Student: How does a binder grip a site where greasy side chains and small helix residues lie among charged groups? The target is a SnoaL-like domain-containing protein, and the binder is a 74-residue minibinder.

Target sequence: MTMTGLDAWYGYMKSHDLGALRELLHPDAVFESPVVHTPQRGRDITFKYLASAEKVLGGPGFKYVGEWRNATGAVLEFENEIDGIKLNGVDIITFDDSGLITHFKVMVRPLKAINLLHRLMGEQLAAMSKPS

Starting binder: HRRKLTRKERRAKLMEKARALIKNEMKEQGKKGSKKEIAAEIEAEAKQIVDFVMEGAEDDDLDRAIAIMEERLQ

Predicted complex (target, then binder):
Amino acid sequence: MTMTGLDAWYGYMKSHDLGALRELLHPDAVFESPVVHTPQRGRDITFKYLASAEKVLGGPGFKYVGEWRNATGAVLEFENEIDGIKLNGVDIITFDDSGLITHFKVMVRPLKAINLLHRLMGEQLAAMSKPS
Amino acid sequence: HRRKLTRKERRAKLMEKARALIKNEMKEQGKKGSKKEIAAEIEAEAKQIVDFVMEGAEDDDLDRAIAIMEERLQ
């Protein structure tokens, strides 16, 4: 219960397996982006956002640099550099008792990085990730 | 010389394309439900994606997103 979900999340981050990602998500999962205020509700839309984020952020420059946990979730601080723009952010993840992700919220700094992610994520969402 | 689309026209194009892509995806996945339930789900997901893409975006970014969706629908 405590952090089985977090171990599975790190397993996904190492494998880059989109099937594993989908299996981590509660059917009612909610995603909150750094771009729009309105939460994105449902496993399918949450999966699309996270799969798109994998393509945008998942290169060799990505690294987690901090981790804070409690009984139901974790805050994972990350850094990256994309197109010469340094970014720093946090993944705030909540798990249910089974270890499924129920909420995933991303915050990012600085403003230039938010704007870059907005553009790149928009392109990936428009592409509608293909299974294979 | 080419007429520029308004922001409203760009949103309408994005919604049309997103609905079509999501519908195709749900068919490929064998998504079950009544016609009404599936249509509502398509509309809600399309709105969520298009609102993200539209948020403060410049016309060039919207046009690029439209072009990506059009290519995917070919």

Tutor: It has to cover the nonpolar surface while leaving polar groups a partner or access to water. This binder mainly uses its second and third helices. Every structure and outcome here is computed, with a prediction rather than an experiment deciding each verdict. Each step is compared with the current lead, initially the starting design.

Student: Binder V53 in helix 2 rests on target G122, and binder M69 in helix 3 on target A126. Assume V53→N and M69→V are introduced. Is binding predicted to drop?

Tutor: Yes, it is predicted to drop sharply, and no reliable complex emerges. Asparagine may be too polar for that spot, and valine may be too short to replace methionine.

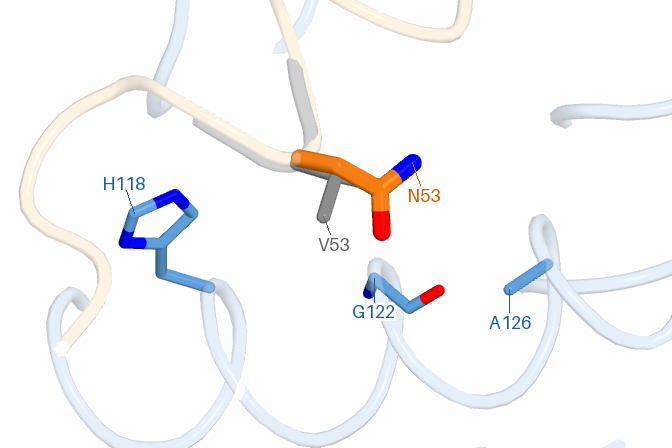
Binder V53→N near target H118, G122 and A126, with the old side chain gray, the new one orange and target residues blue. In every panel, a dashed line is a polar contact in that particular model; the text goes by what most predictions agree on, which may be fewer bonds.

Student: Binder L21 in helix 1 touches target M128. Would L21→F, again with V53→N over target G122, be a gain or a loss?

Tutor: A large predicted loss, with the binder's placement uncertain. Suspicion falls on the shared asparagine, since burying an amide costs it its water, but neither step isolates it.

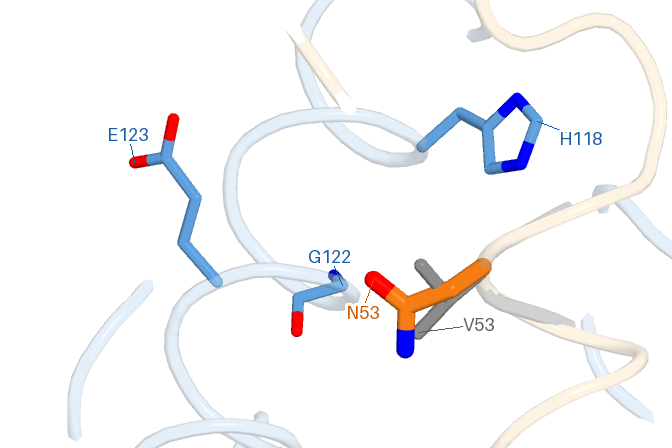
Binder V53→N beside target H118, G122 and E123.

Student: Binder R72 in helix 3 hydrogen-bonds to the backbone of target A127 and M128, near the like-charged target K130. What is the expected outcome of R72→E, plus L21→F against target M128?

Tutor: Probably much diminished binding, with no trustworthy arrangement to inspect. Glutamate might complement the lysine, but it cannot donate hydrogen bonds to backbone carbonyls. The phenylalanine could also be too bulky.

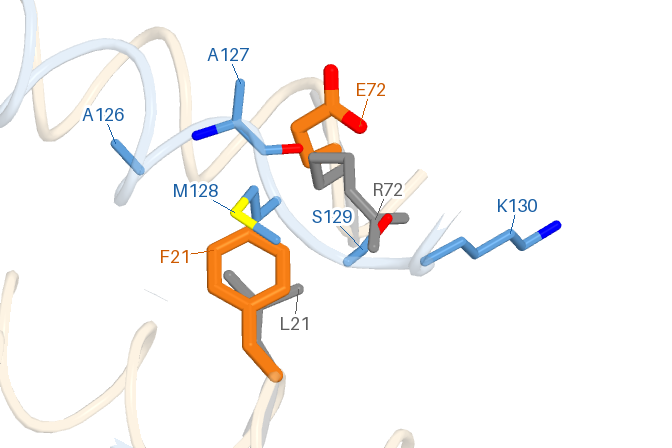
Binder R72→E and L21→F around target A127, M128 and K130.

Student: In helix 2, binder Q48 lies against target Q40 and I45 and hydrogen-bonds to the target R41 backbone. Binder I49 touches target I45 and M128. Where do Q48→V and I49→H belong: stronger binder, weaker binder or no change?

Tutor: A far weaker binder, as modelled. Valine touches target I45 and Y49, and histidine hydrogen-bonds to that tyrosine. The bond to target R41 disappears, however, and binder F52 leaves target S33. The new contacts apparently fail to repay those losses.

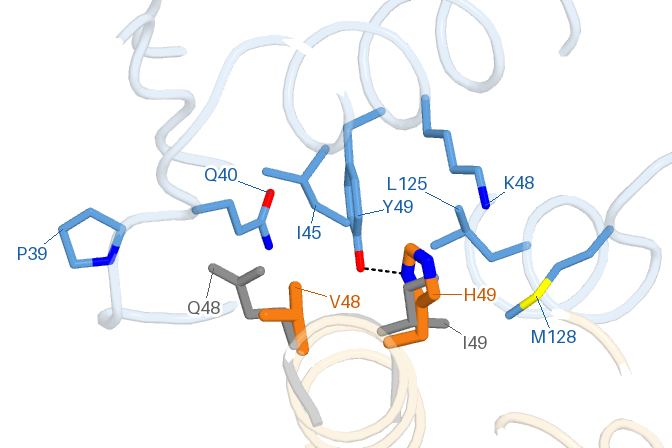
Binder Q48→V and I49→H among target Q40, I45, Y49 and M128.

Student: Predict the consequence of I49→L and R72→Q, which alter the contact with target I45 and M128 and the bonds to the target's A127 and M128 backbone.

Tutor: Probably far weaker engagement. No dependable structure is available to explain why. Leucine keeps the greasy character but branches differently, while glutamine shortens the reach, so either could matter.

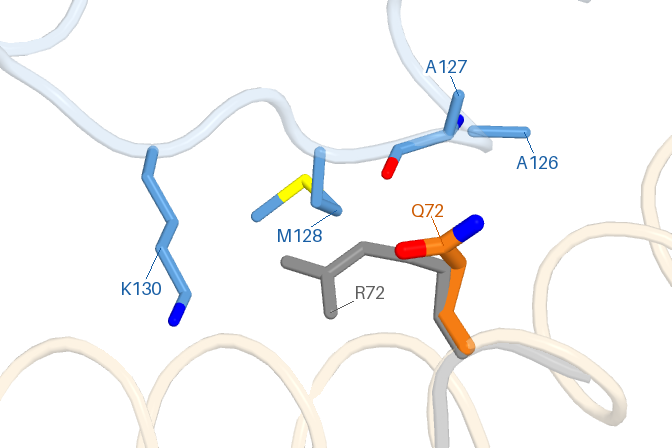
Binder R72→Q near target A127, M128 and K130.

Student: Binder G56, in a loop, has no lasting target contact, while binder D61 in helix 3 meets target R119. Suppose G56→L and D61→L go in. Does predicted binding fall?

Tutor: Yes, it is predicted to fall steeply, leaving the docking unresolved. The loop may need glycine's flexibility, and aspartate plausibly suits a neighbouring arginine better than leucine does.

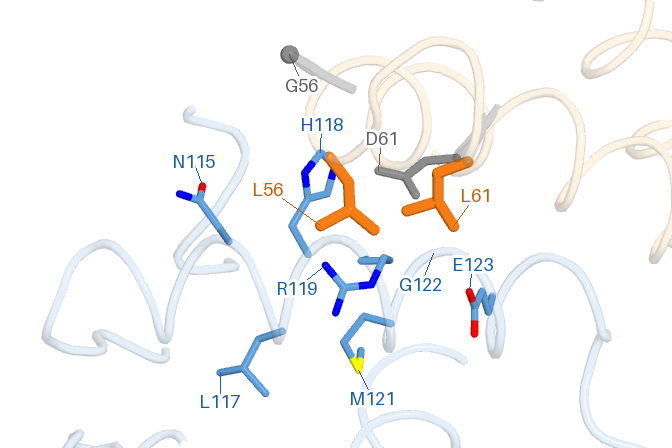
Binder G56→L and D61→L, laid onto the earlier design's pose, near target H118, R119 and G122.

Student: Binder A65 in helix 3 only grazes target A126. Is A65→F a gain or a loss when R72→L also replaces the arginine bonded to target A127 and M128?

Tutor: A heavy loss in predicted binding, without a credible bound position. Leucine's side chain cannot form those hydrogen bonds, though the new ring might also fit poorly.

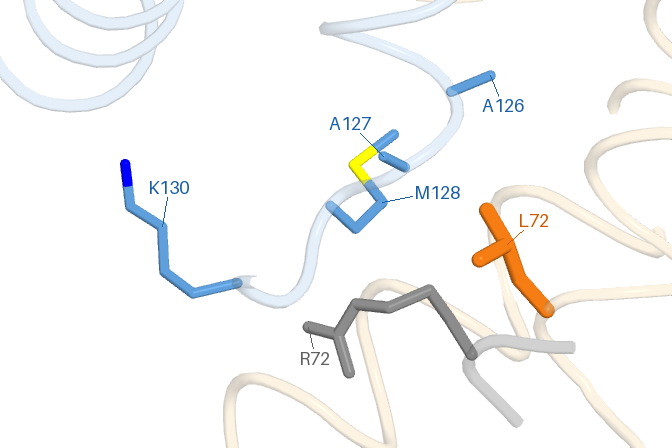
Binder R72→L beside target A126, A127 and M128.

Student: What outcome is expected from that same R72→L with I49→F, where isoleucine leans on target I45 and M128?

Tutor: Probably greatly reduced binding, and again the geometry is uncertain. A rigid ring may crowd the isoleucine's space, but its effect cannot be separated from the leucine's.

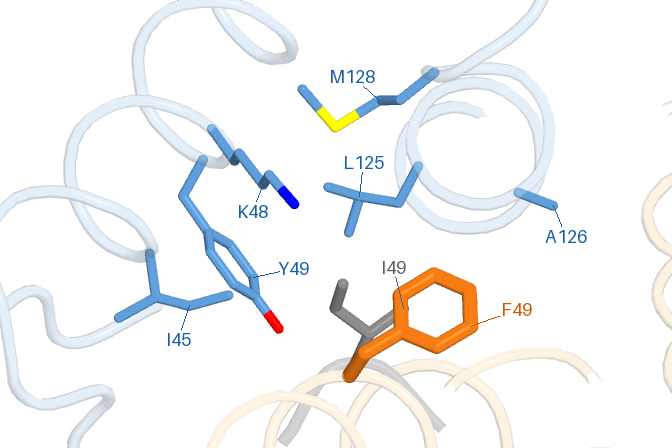
Binder I49→F among target I45, Y49, L125 and M128.

Student: Take A65→Y, at the alanine skimming target A126, and R72→N, at the arginine bonded to target A127 and M128. Stronger, weaker or unchanged?

Tutor: Stronger, by prediction, and both replacements enter the current lead. Tyrosine covers target G122 and E123 and hydrogen-bonds to the target R119 backbone. Asparagine bonds to the backbone of target A126 and A127. Binder V53 gains a backbone hydrogen bond to target H118, while binder F52 loses touch with target G122. Adding packing while satisfying backbone groups is the likely benefit, and the credit belongs to the pair.

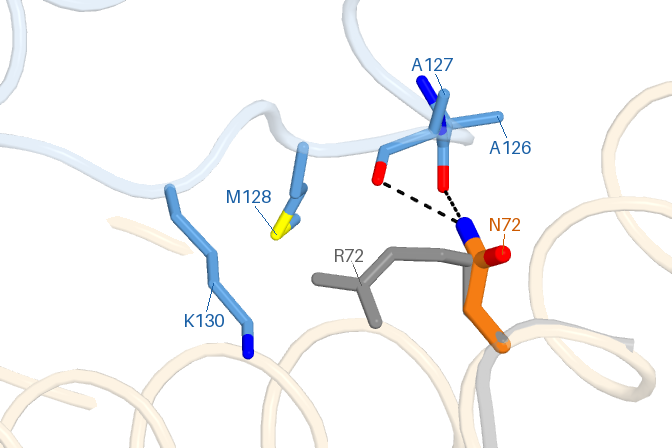
Binder R72→N alongside target A126, A127 and M128.

Student: Binder Q48 now touches target Q40 and bonds to target R41, while binder N72 holds target A126 and A127. What do you predict for Q48→M with N72→R?

Tutor: Probably weaker engagement. Methionine spreads across target Q40, I45, K48, Y49 and L125, and arginine keeps a bond to target A127. Yet the bonds to target R41 and A126 vanish, as does the one between binder V53 and target H118. Broader packing seems a poor substitute for them.

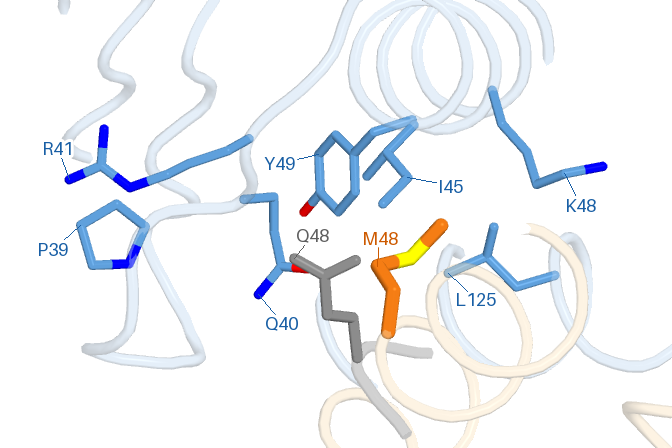
Binder Q48→M amid target Q40, R41, I45 and Y49.

Student: Binder E45 in helix 2 touches target I45 and forms a salt bridge with target K48, but sits near the acidic target D44. Binder V53 meets target G122 and H118. With E45→Q and V53→M, is binding predicted to drop?

Tutor: No, it is predicted to rise, and the current lead takes on both. Glutamine hydrogen-bonds to target K48, presumably easing repulsion from target D44. Methionine keeps valine's contacts and extends to target L125 and A126, a nonpolar patch that should suit its flexible chain. Either replacement could supply the gain.

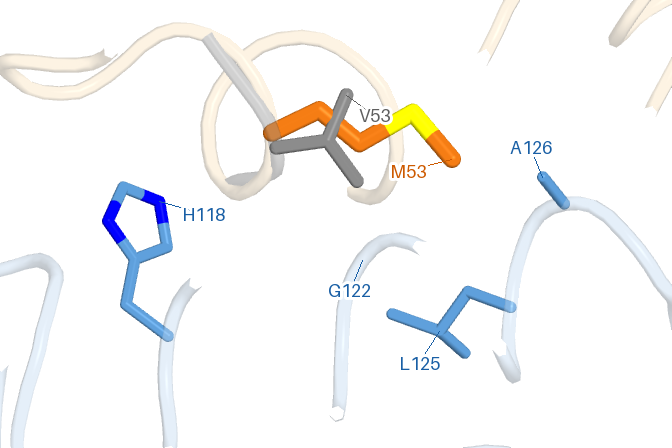
Binder V53→M with target H118, G122, L125 and A126.

Student: In this lead, binder Q48 retains target Q40 and R41 and has a backbone hydrogen bond to target Y49. Binder E55, in the loop, lies on target V35 and V36. Would Q48→R with E55→K be a gain or a loss?

Tutor: A predicted loss. Arginine keeps target Q40 and Y49 but drops the bond to target R41. Lysine gives up target V35, although it gains a backbone bond to target H118. The missing contacts or the added positive charge could be responsible.

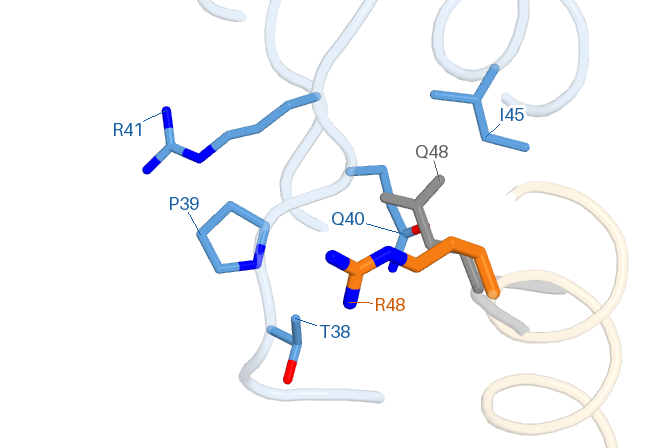
Binder Q48→R near target P39, Q40 and R41.

Student: Binder I68 in helix 3 nestles against target E123, A126 and A127. What should we expect from I68→W with Q48→L, at the glutamine bonded to target R41?

Tutor: Probably much poorer binding, with no convincing complex. Tryptophan may be too large against that helix, and leucine lacks glutamine's hydrogen-bonding amide.

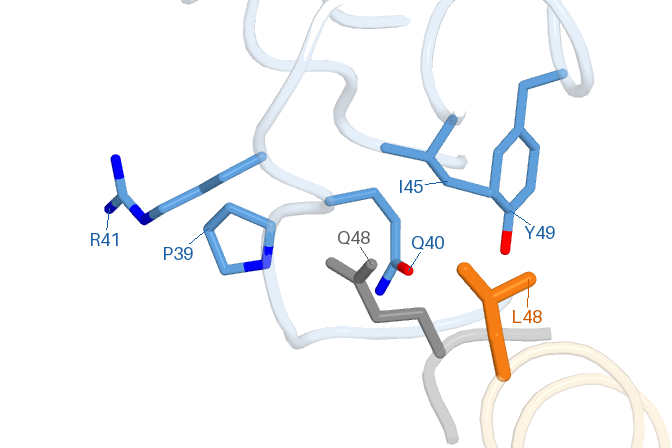
Binder Q48→L beside target Q40, R41 and Y49.

Student: Binder Q29 in helix 1 just brushes target R22 and P131. How would you classify Q29→Y with Q48→K, again replacing the partner of target Q40 and R41?

Tutor: As a weaker binder in the prediction. Tyrosine makes only glancing contact with target R22. The new lysine touches target Q40 and I45 but misses the target R41 backbone, suggesting that a hydrogen-bond donor also needs suitable geometry.

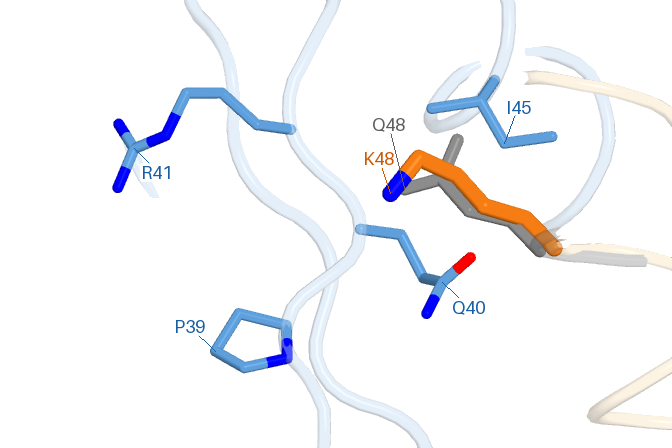
Binder Q48→K near target Q40, R41 and I45.

Student: Binder F52 in helix 2 sits among target S33, V35, Y49, H118, M121 and L125. Predict the effect of F52→H, together with M69→V at the contact with target A126.

Tutor: Probably much weaker engagement, with no secure placement. The smaller, more polar histidine may fill this largely hydrophobic pocket badly. However, M69→V also appears in an earlier large loss and could contribute.

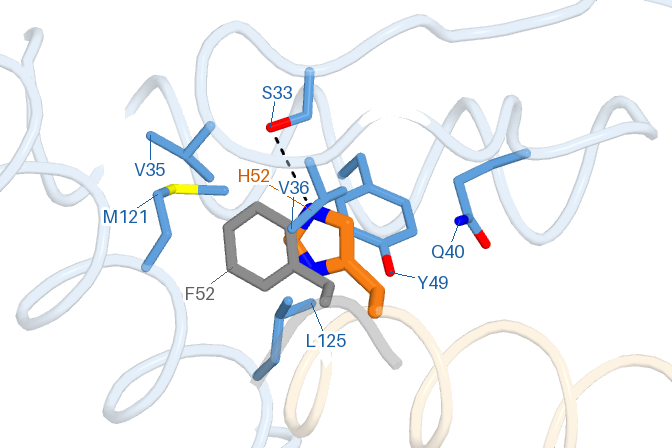
Binder F52→H among target V35, Y49, M121 and L125.

Student: Assume instead F52→Y in that pocket, with N72→V where asparagine bonds to target A126 and A127. Is a drop predicted?

Tutor: No, binding is predicted to stay about level, so the current lead is kept. Tyrosine reproduces phenylalanine's contacts, while valine rests on target A127 without the hydrogen bonds. Those bonds may be dispensable here, or the two replacements may offset each other.

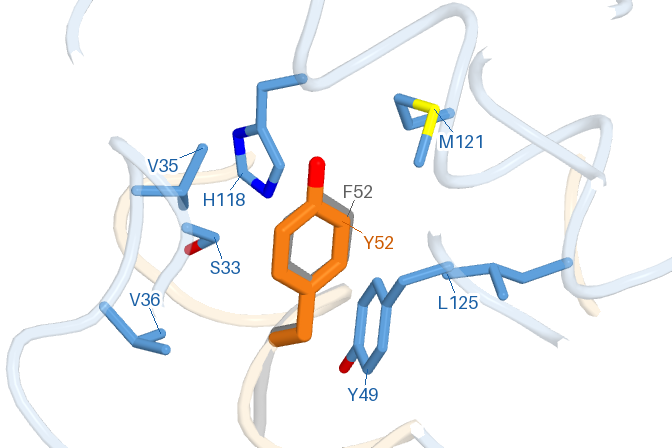
Binder F52→Y surrounded by target S33, V35, Y49, H118 and M121.

Student: Binder Y65 covers target G122 and E123 and bonds to the target R119 backbone. Is Y65→F a gain or a loss alongside Q48→R, at the partner of target Q40 and R41?

Tutor: A large predicted loss. Phenylalanine preserves the packing, but the bonds to target R119 and R41 are both absent. The fall exceeds that of Q48→R with E55→K, which suggests that the tyrosine hydroxyl matters, although the comparison does not isolate it.

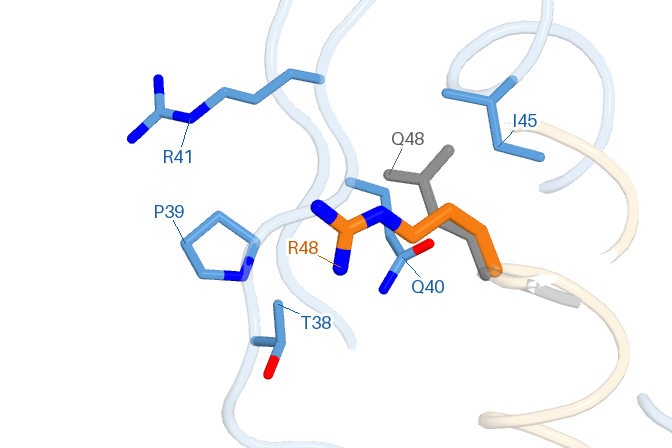
Binder Q48→R next to target Q40, R41 and I45.

Student: Which design comes out best overall?

Tutor: The one carrying E45→Q, V53→M, A65→Y and R72→N. It is predicted to bind far better than the start, and its interface is modelled with confidence.

Its sequence: HRRKLTRKERRAKLMEKARALIKNEMKEQGKKGSKKEIAAEIEAQAKQIVDFMMEGAEDDDLDRYIAIMEENLQ

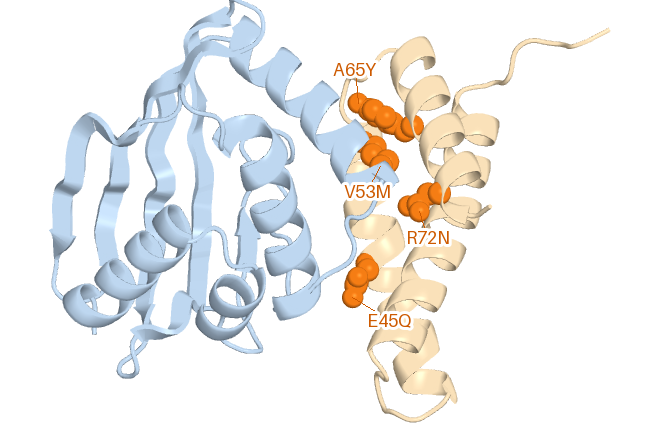
The whole final complex, with the target pale blue, the binder pale orange and side chains that differ from the start as orange spheres.

Student: So what does this target want from a binder?

Tutor: The predictions favor a nonpolar centre bordered by well-placed hydrogen bonds, though paired replacements leave individual contributions uncertain. At the centre, they favor phenylalanine, or possibly tyrosine, at binder position 52, and methionine at 53 reaching target L125 and A126. Binder I49, I68 and M69 supply the surrounding packing.

Around that, they favor binder Q48 and Y65 bonding to the backbone of target R41 and R119, respectively, and a neutral amide at binder position 45 near target D44 and K48. Asparagine suits binder position 72, although valine is tolerated alongside binder Y52. Binder E25, K31 and R64 retain salt bridges to target K48, D44 and E123.

They disfavor every tested pair that replaces binder Q48, I49 or M69, puts asparagine at 53 or histidine at 52, adds aromatic bulk at 21 or 68, or places leucines at 56 and 61. Extra packing looks most useful when the hydrogen bonds to the target's backbone survive with it.